Student: Which surface of the target does this binder cover?

Tutor: A mostly helical one, with hydrophobic side chains among polar and charged ones. The target is an ArnR1-like winged helix-turn-helix domain-containing protein from Methanosarcinales, and the 94-residue minibinder meets it with its third and fourth helices.

Student: Here is the target sequence: MGNMRRGKLEIIVDILNVVRKSDATKTAIVYNANLNFNRANQYLIMMMCIGLVEKDINKYSITDLGSEYLHKINDVNMMFSLENNSF

And here is the starting binder: SLEEIEKEIEKELKKLAKLKPGSKEFKKQIKKILKLLFKKFLLEKEKKGGPISASEADREYRKALGSIIIMAASFGPRETADGVVDEAFKIIEQ

In silico complex, binder last:
Amino acid sequence: MGNMRRGKLEIIVDILNVVRKSDATKTAIVYNANLNFNRANQYLIMMMCIGLVEKDINKYSITDLGSEYLHKINDVNMMFSLENNSF
Amino acid sequence: SLEEIEKEIEKELKKLAKLKPGSKEFKKQIKKILKLLFKKFLLEKEKKGGPISASEADREYRKALGSIIIMAASFGPRETADGVVDEAFKIIEQ
């Protein structure tokens, strides 16, 4: 019975990917990141506070820092892929 | 030096990865790493010069908290990174 639930870092990444692709409403984030409104609101507030996303009226967009977080996370995942790849 | 601080941050992150998320020790370790990250920022700022404002300091503190989340994923099990996210929620709600 492996862990079928996403980790919290994965949720941050999923939200960043949604808003990186295009500015998104909370509803679009809920749908495309497979969240509910309470969880999406909780994460968006935290992510705005630490500077990963910003809000204009009712749309969220990725910041330069948010883009940098995505790149760092992708680099970490690429490292683990290379480490696990038994050539 | 920046190199020494970066090595110390890595050492303290490895210690964080061995602590139980949510414990008193885990919270204290996060604060220790935050102080090191802020010290690193001040050294980097010293090269550029100029004073730091209260709002800039607050912004860098919040960025440092976010940085621990990413670095924890590099240096420990997934549960460590998730634990840092939980502490971030608590800190921000204060």

What holds them together?

Tutor: Binder helix 3 lies against target C49, L65, Y69 and I73. Helix 4 reaches target G7 through L9, along with Q42, Y43, M46 and C49. All structures and binding outcomes here are computed predictions, not measurements. Each variant is compared with the baseline, meaning the best design so far.

Student: I'm thinking about R62M for the binder. Is it worth it?

Tutor: Probably, yes. A gain in binding is predicted. On helix 3, R62 rests against target C49 and hydrogen bonds to its backbone. Methionine gives up that bond but touches both C49 and I50, which suggests that this hydrophobic patch suits a nonpolar side chain. R62M enters the baseline.

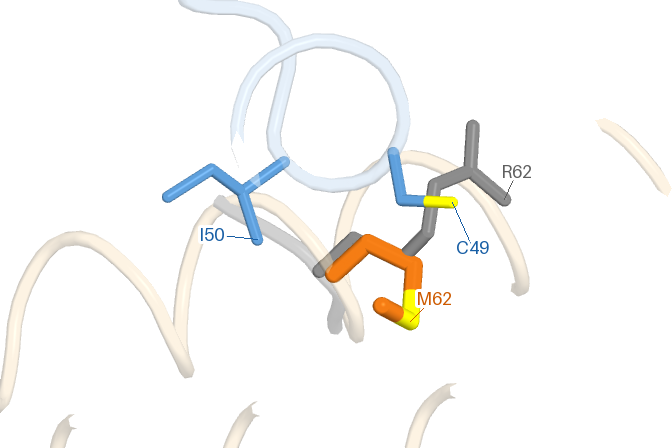
R62M beside target C49 and I50, with the old side chain gray, the new one orange and target residues blue. Dashes in these pictures mark polar contacts in a single prediction; the description keeps to bonds found in a majority of the models.

Student: Would V85Q tighten or loosen the grip on the target?

Tutor: Loosen it considerably, the prediction says. V85 on helix 4 sits against target K8, and with glutamine no reliable binding arrangement emerges. A longer, polar side chain may fit poorly where a compact, nonpolar one meets the lysine.

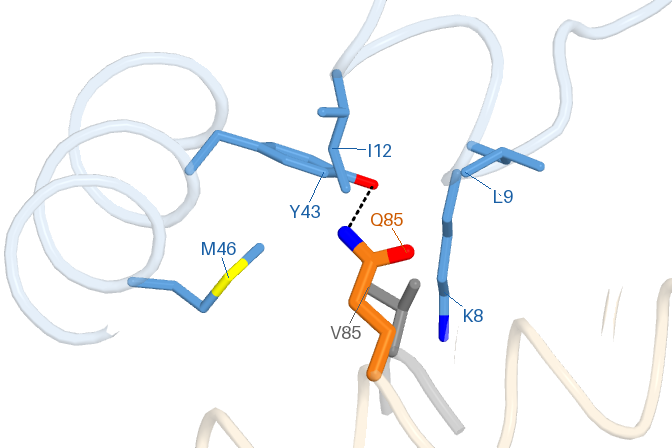
V85Q with target K8, L9, I12, Y43 and M46.

Student: Is the K63G/S67A variant worse at binding than the baseline?

Tutor: Yes, it's predicted to be worse. Both helix 3 positions keep their backbone hydrogen bonds to target Y69. However, glycine loses the lysine's contact with target L65, and alanine loses the serine's side-chain hydrogen bond to Y69. Either loss could matter, as could glycine's tendency to destabilize helices.

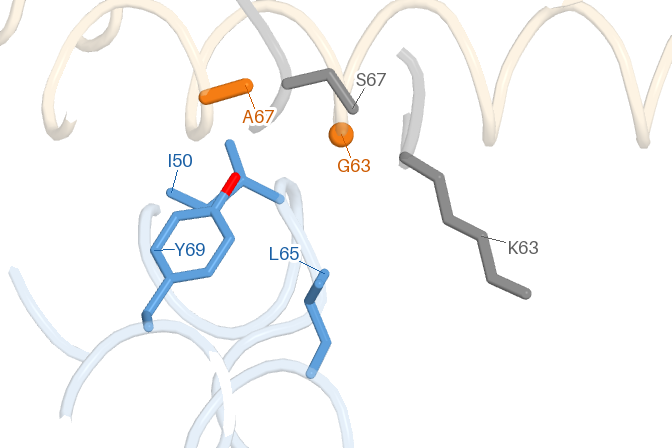
K63G/S67A with target I50, L65 and Y69.

Student: Tell me plainly whether M62L/I92F helps or harms binding.

Tutor: It harms predicted binding. Leucine touches target C49 and I50 just as methionine does. On helix 4, phenylalanine keeps the isoleucine's contacts with target M46 and C49 and adds I50. Elsewhere, binder F89 gains contact with target K8, while binder D82 loses a hydrogen bond to the backbone of target L9. The contacts don't clearly explain the drop, and neither change can be singled out.

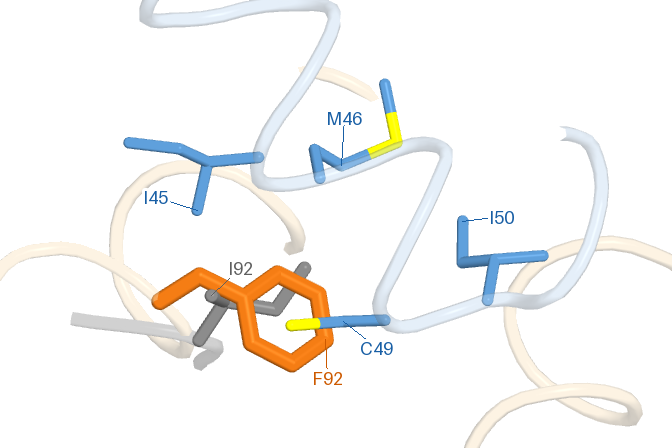
I92F with target I45, M46, C49 and I50.

Student: Is A88R worth making?

Tutor: Probably not; binding is predicted to fall sharply. A88 on helix 4 only grazes target M46, yet the arginine variant cannot be placed on the target with confidence. There may be too little room for a long, charged side chain.

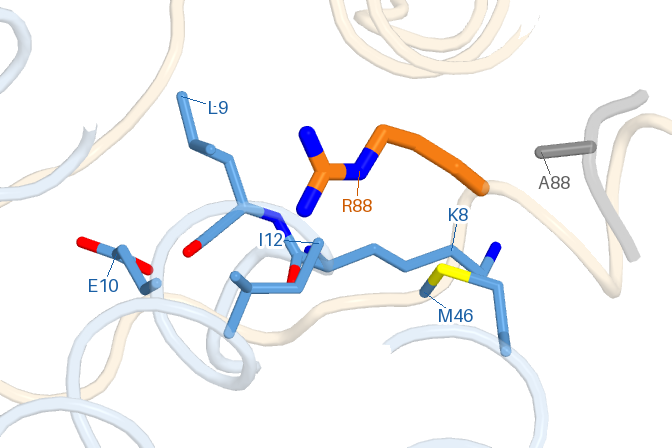
A88R laid onto the earlier design's pose, with target K8, L9, E10, I12 and M46.

Student: Would I68L/I70Y tighten or loosen the grip?

Tutor: Tighten it, according to the model. Both sit on helix 3, where position 68 makes no lasting target contact with either side chain. Binder I70 touches target Y69, K72 and I73; tyrosine keeps the first two and hydrogen bonds to K72. Meanwhile binder M62 loses target I50, and binder D82 loses its bond to the target L9 backbone. An aromatic ring may suit position 70, though I68L could contribute indirectly. Both changes join the baseline.

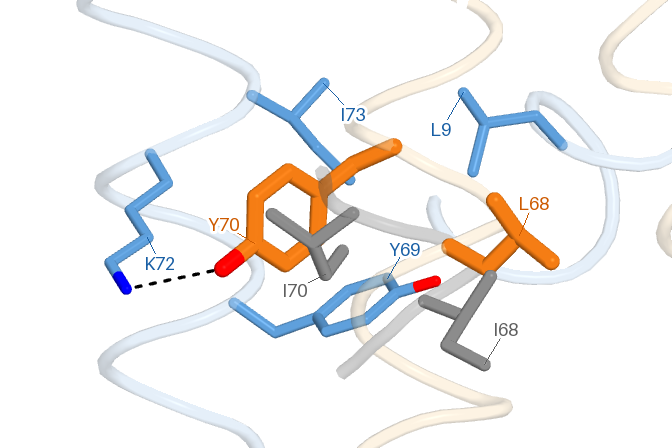
I68L/I70Y with target L9, Y69, K72 and I73.

Student: Does L65M/Y70K bind worse than that baseline?

Tutor: Yes, far worse in the prediction, with no dependable complex. In the baseline, binder L65 on helix 3 leans on target I50, and binder Y70 meets target Y69 and K72. Lysine would replace the ring with a positive charge near K72, while methionine might disturb the fit against I50. Their effects can't be separated.

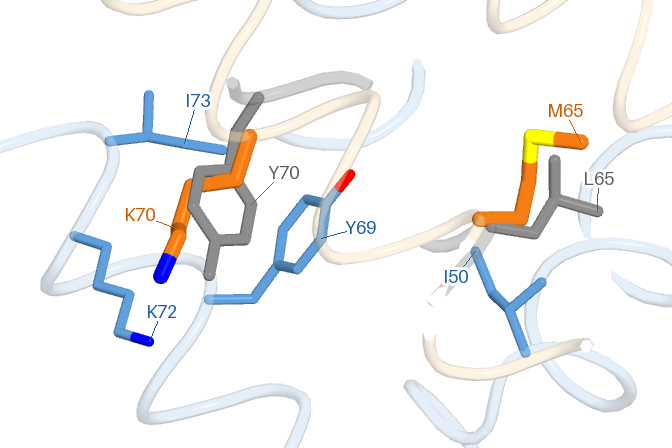
L65M/Y70K laid onto the earlier design's pose, with target I50, Y69, K72 and I73.

Student: In plain terms, does F89Y help or harm?

Tutor: It's expected to harm binding. F89 on helix 4 nestles against target Q42, Y43 and M46. Tyrosine adds hydrogen bonds to the backbones of Q42 and Y43 but loses the packing against Y43. Those bonds may not repay the cost of fitting a hydroxyl there and removing it from water.

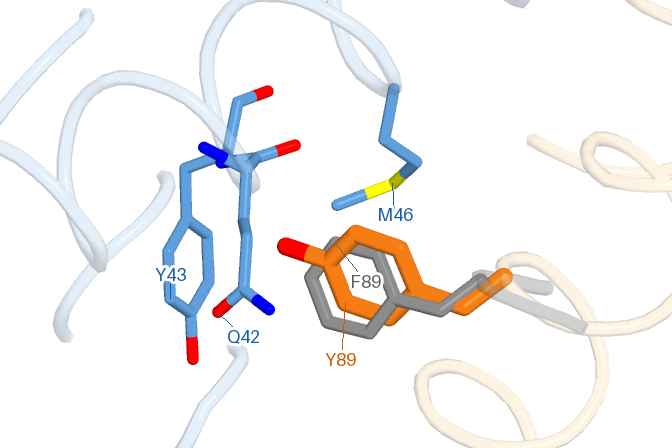
F89Y with target Q42, Y43 and M46.

Student: What about D86N/F89Y? Is that worthwhile?

Tutor: Probably not; a large loss of binding is predicted. This time the tyrosine touches target Q42, Y43 and M46 and bonds to the Y43 backbone. A turn away on helix 4, asparagine still touches target K8 but cannot make the aspartate's salt bridge. Since F89Y alone costs less, that charge pair probably matters.

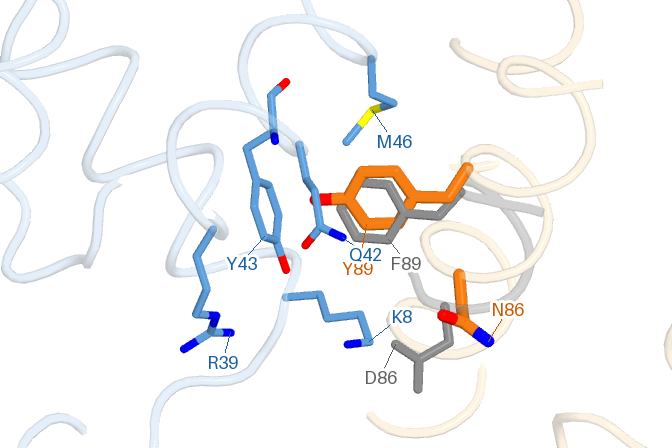
D86N/F89Y with target K8, R39, Q42, Y43 and M46.

Student: Would Y70F make the grip tighter or looser?

Tutor: Neither, likely; predicted binding is about the same. Phenylalanine loses the contact and hydrogen bond with target K72, keeps Y69, and picks up L9, L52 and I73. Binder D82 regains its bond to the target L9 backbone and binder V85 reaches target I12, while binder G66 loses its bond to target Y69. The hydroxyl seems dispensable, perhaps because other contacts compensate. The baseline keeps Y70.

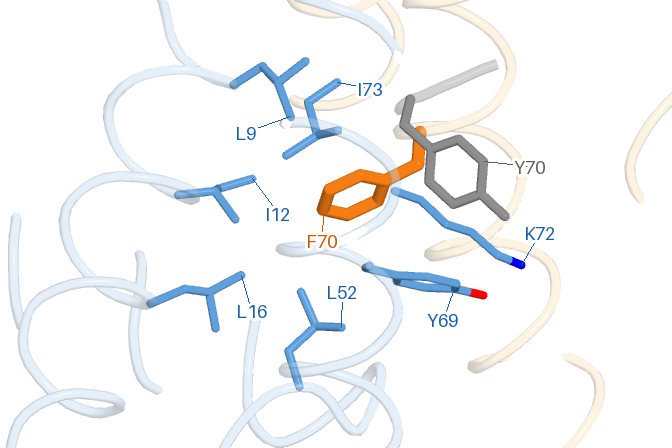
Y70F with target L9, I12, L16, L52, Y69, K72 and I73.

Student: Is the I69K variant a worse binder than the baseline?

Tutor: Yes, it's modelled as much worse. Binder I69 on helix 3 lightly brushes target L9, I12, I50 and Y69, and with lysine the binder's placement becomes uncertain. Those neighbours are largely hydrophobic, so burying a charge among them is probably costly.

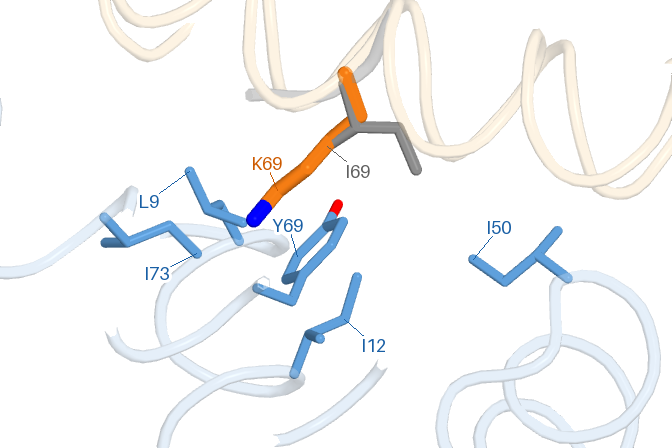
I69K laid onto the earlier design's pose, with target L9, I12, I50, Y69 and I73.

Student: Tell me whether S67D helps or harms.

Tutor: It helps predicted binding. In this baseline, S67 on helix 3 has no consistent target contact, and aspartate only skims target Y69. The other differences lie elsewhere: binder I69 settles against target L9, binder Y70 reaches target I73, and binder R78 trades a salt bridge with target E10 for contact with G7. The binder may sit a little differently, though the aspartate's own contacts don't explain the gain. S67D is carried forward.

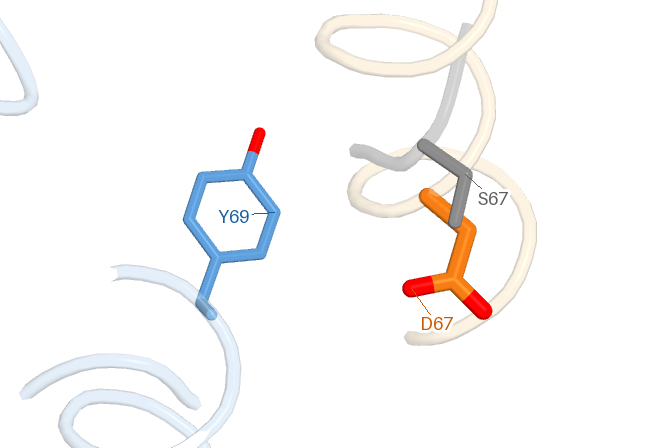
S67D with target Y69.

Student: I'm considering G66Y. Is it worth it?

Tutor: Probably not; computed binding drops steeply. G66 on helix 3 hydrogen bonds through its backbone to target Y69. Tyrosine instead presses against target L52, L65 and Y69, while binder K63 loses target L65 and binder R78 loses target G7. The ring plausibly wedges apart surfaces that glycine lets approach closely.

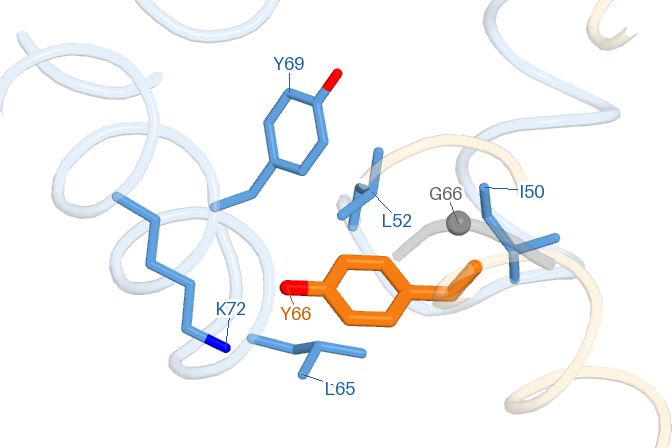
G66Y with target I50, L52, L65, Y69 and K72.

Student: Would F89R strengthen or weaken the hold?

Tutor: Weaken it greatly, by prediction. The change removes the ring lying against target Q42, Y43 and M46, and no trustworthy bound structure results. Taken with F89Y, this suggests that the site prefers a wholly nonpolar side chain.

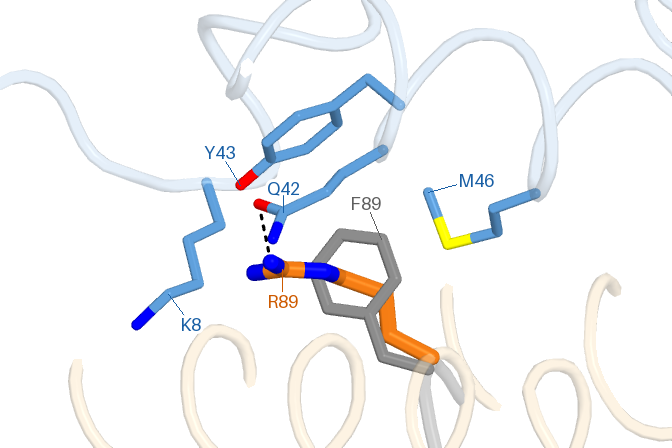
F89R with target K8, Q42, Y43 and M46.

Student: Is I69V/I92N worse at binding than the baseline?

Tutor: Yes, it's expected to be far worse. Binder I69 contacts target L9 and I12, and binder I92 contacts target M46 and C49; the variant has no convincing position on the target. Valine shortens one hydrophobic side chain and asparagine makes the other polar, so either or both could be responsible.

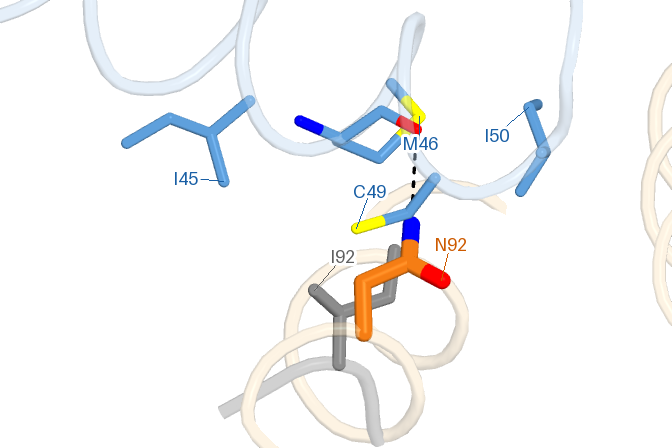
I92N with target I45, M46, C49 and I50.

Student: Put plainly, does I69L help or harm?

Tutor: It harms predicted binding badly. Leucine loses the isoleucine's packing against target L9 and I12 and only just reaches I50. Binder A73 picks up target L9, but binder K63 and R78 lose target L65 and G7, respectively. The two side chains are the same size, so branching probably matters here.

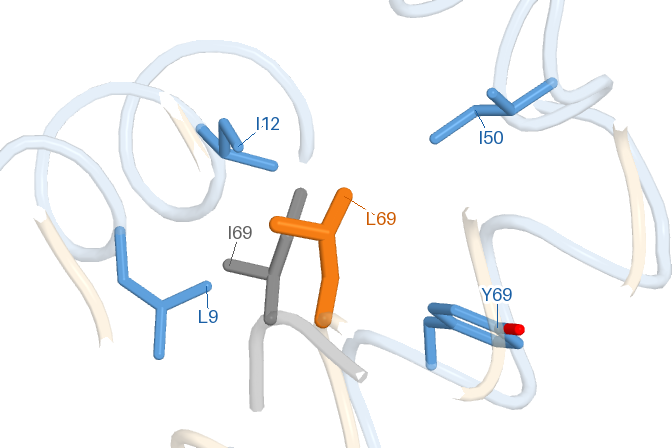
I69L with target L9, I12, I50 and Y69.

Student: Which design comes out best overall?

Tutor: The one carrying R62M/S67D/I68L/I70Y. It is predicted to bind far better than the start, with a confidently modelled interface.

Its sequence is: SLEEIEKEIEKELKKLAKLKPGSKEFKKQIKKILKLLFKKFLLEKEKKGGPISASEADREYMKALGDLIYMAASFGPRETADGVVDEAFKIIEQ

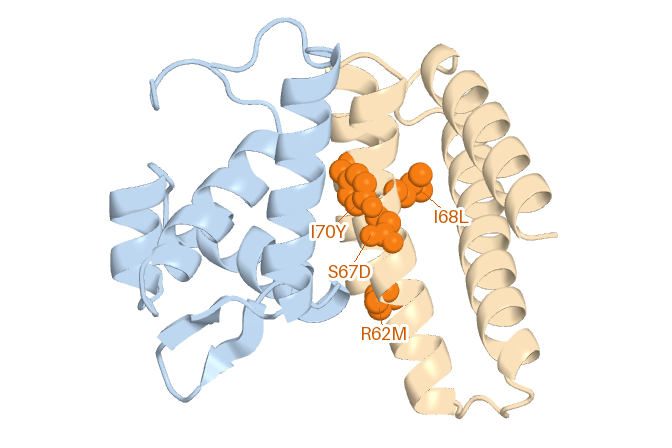
The whole final complex, with the target pale blue, the binder pale orange and side chains that differ from the start as orange spheres.

Student: So what does this target want from a binder?

Tutor: On binder helix 3, the predictions favor methionine at 62 beside target C49, glycine at 66 against target Y69, and isoleucine at 69 against target L9 and I12. At binder position 70, tyrosine and phenylalanine serve about equally beside target Y69. Aspartate is favored at 67, for unclear reasons. Binder K63 and L65 add contacts with target L65 and I50, respectively, though neither is changed alone.

On helix 4, they favor a compact valine at 85 and a negative charge at 86, both against target K8, whose backbone also bonds to binder D82. They prefer a small residue at 88, phenylalanine at 89 against target Q42, Y43 and M46, and probably isoleucine at 92 against target M46 and C49.

They argue against bulk at binder position 66, arginine at 88, polar or charged groups at 69, 85 and 89, and even a differently branched hydrophobic side chain at 69.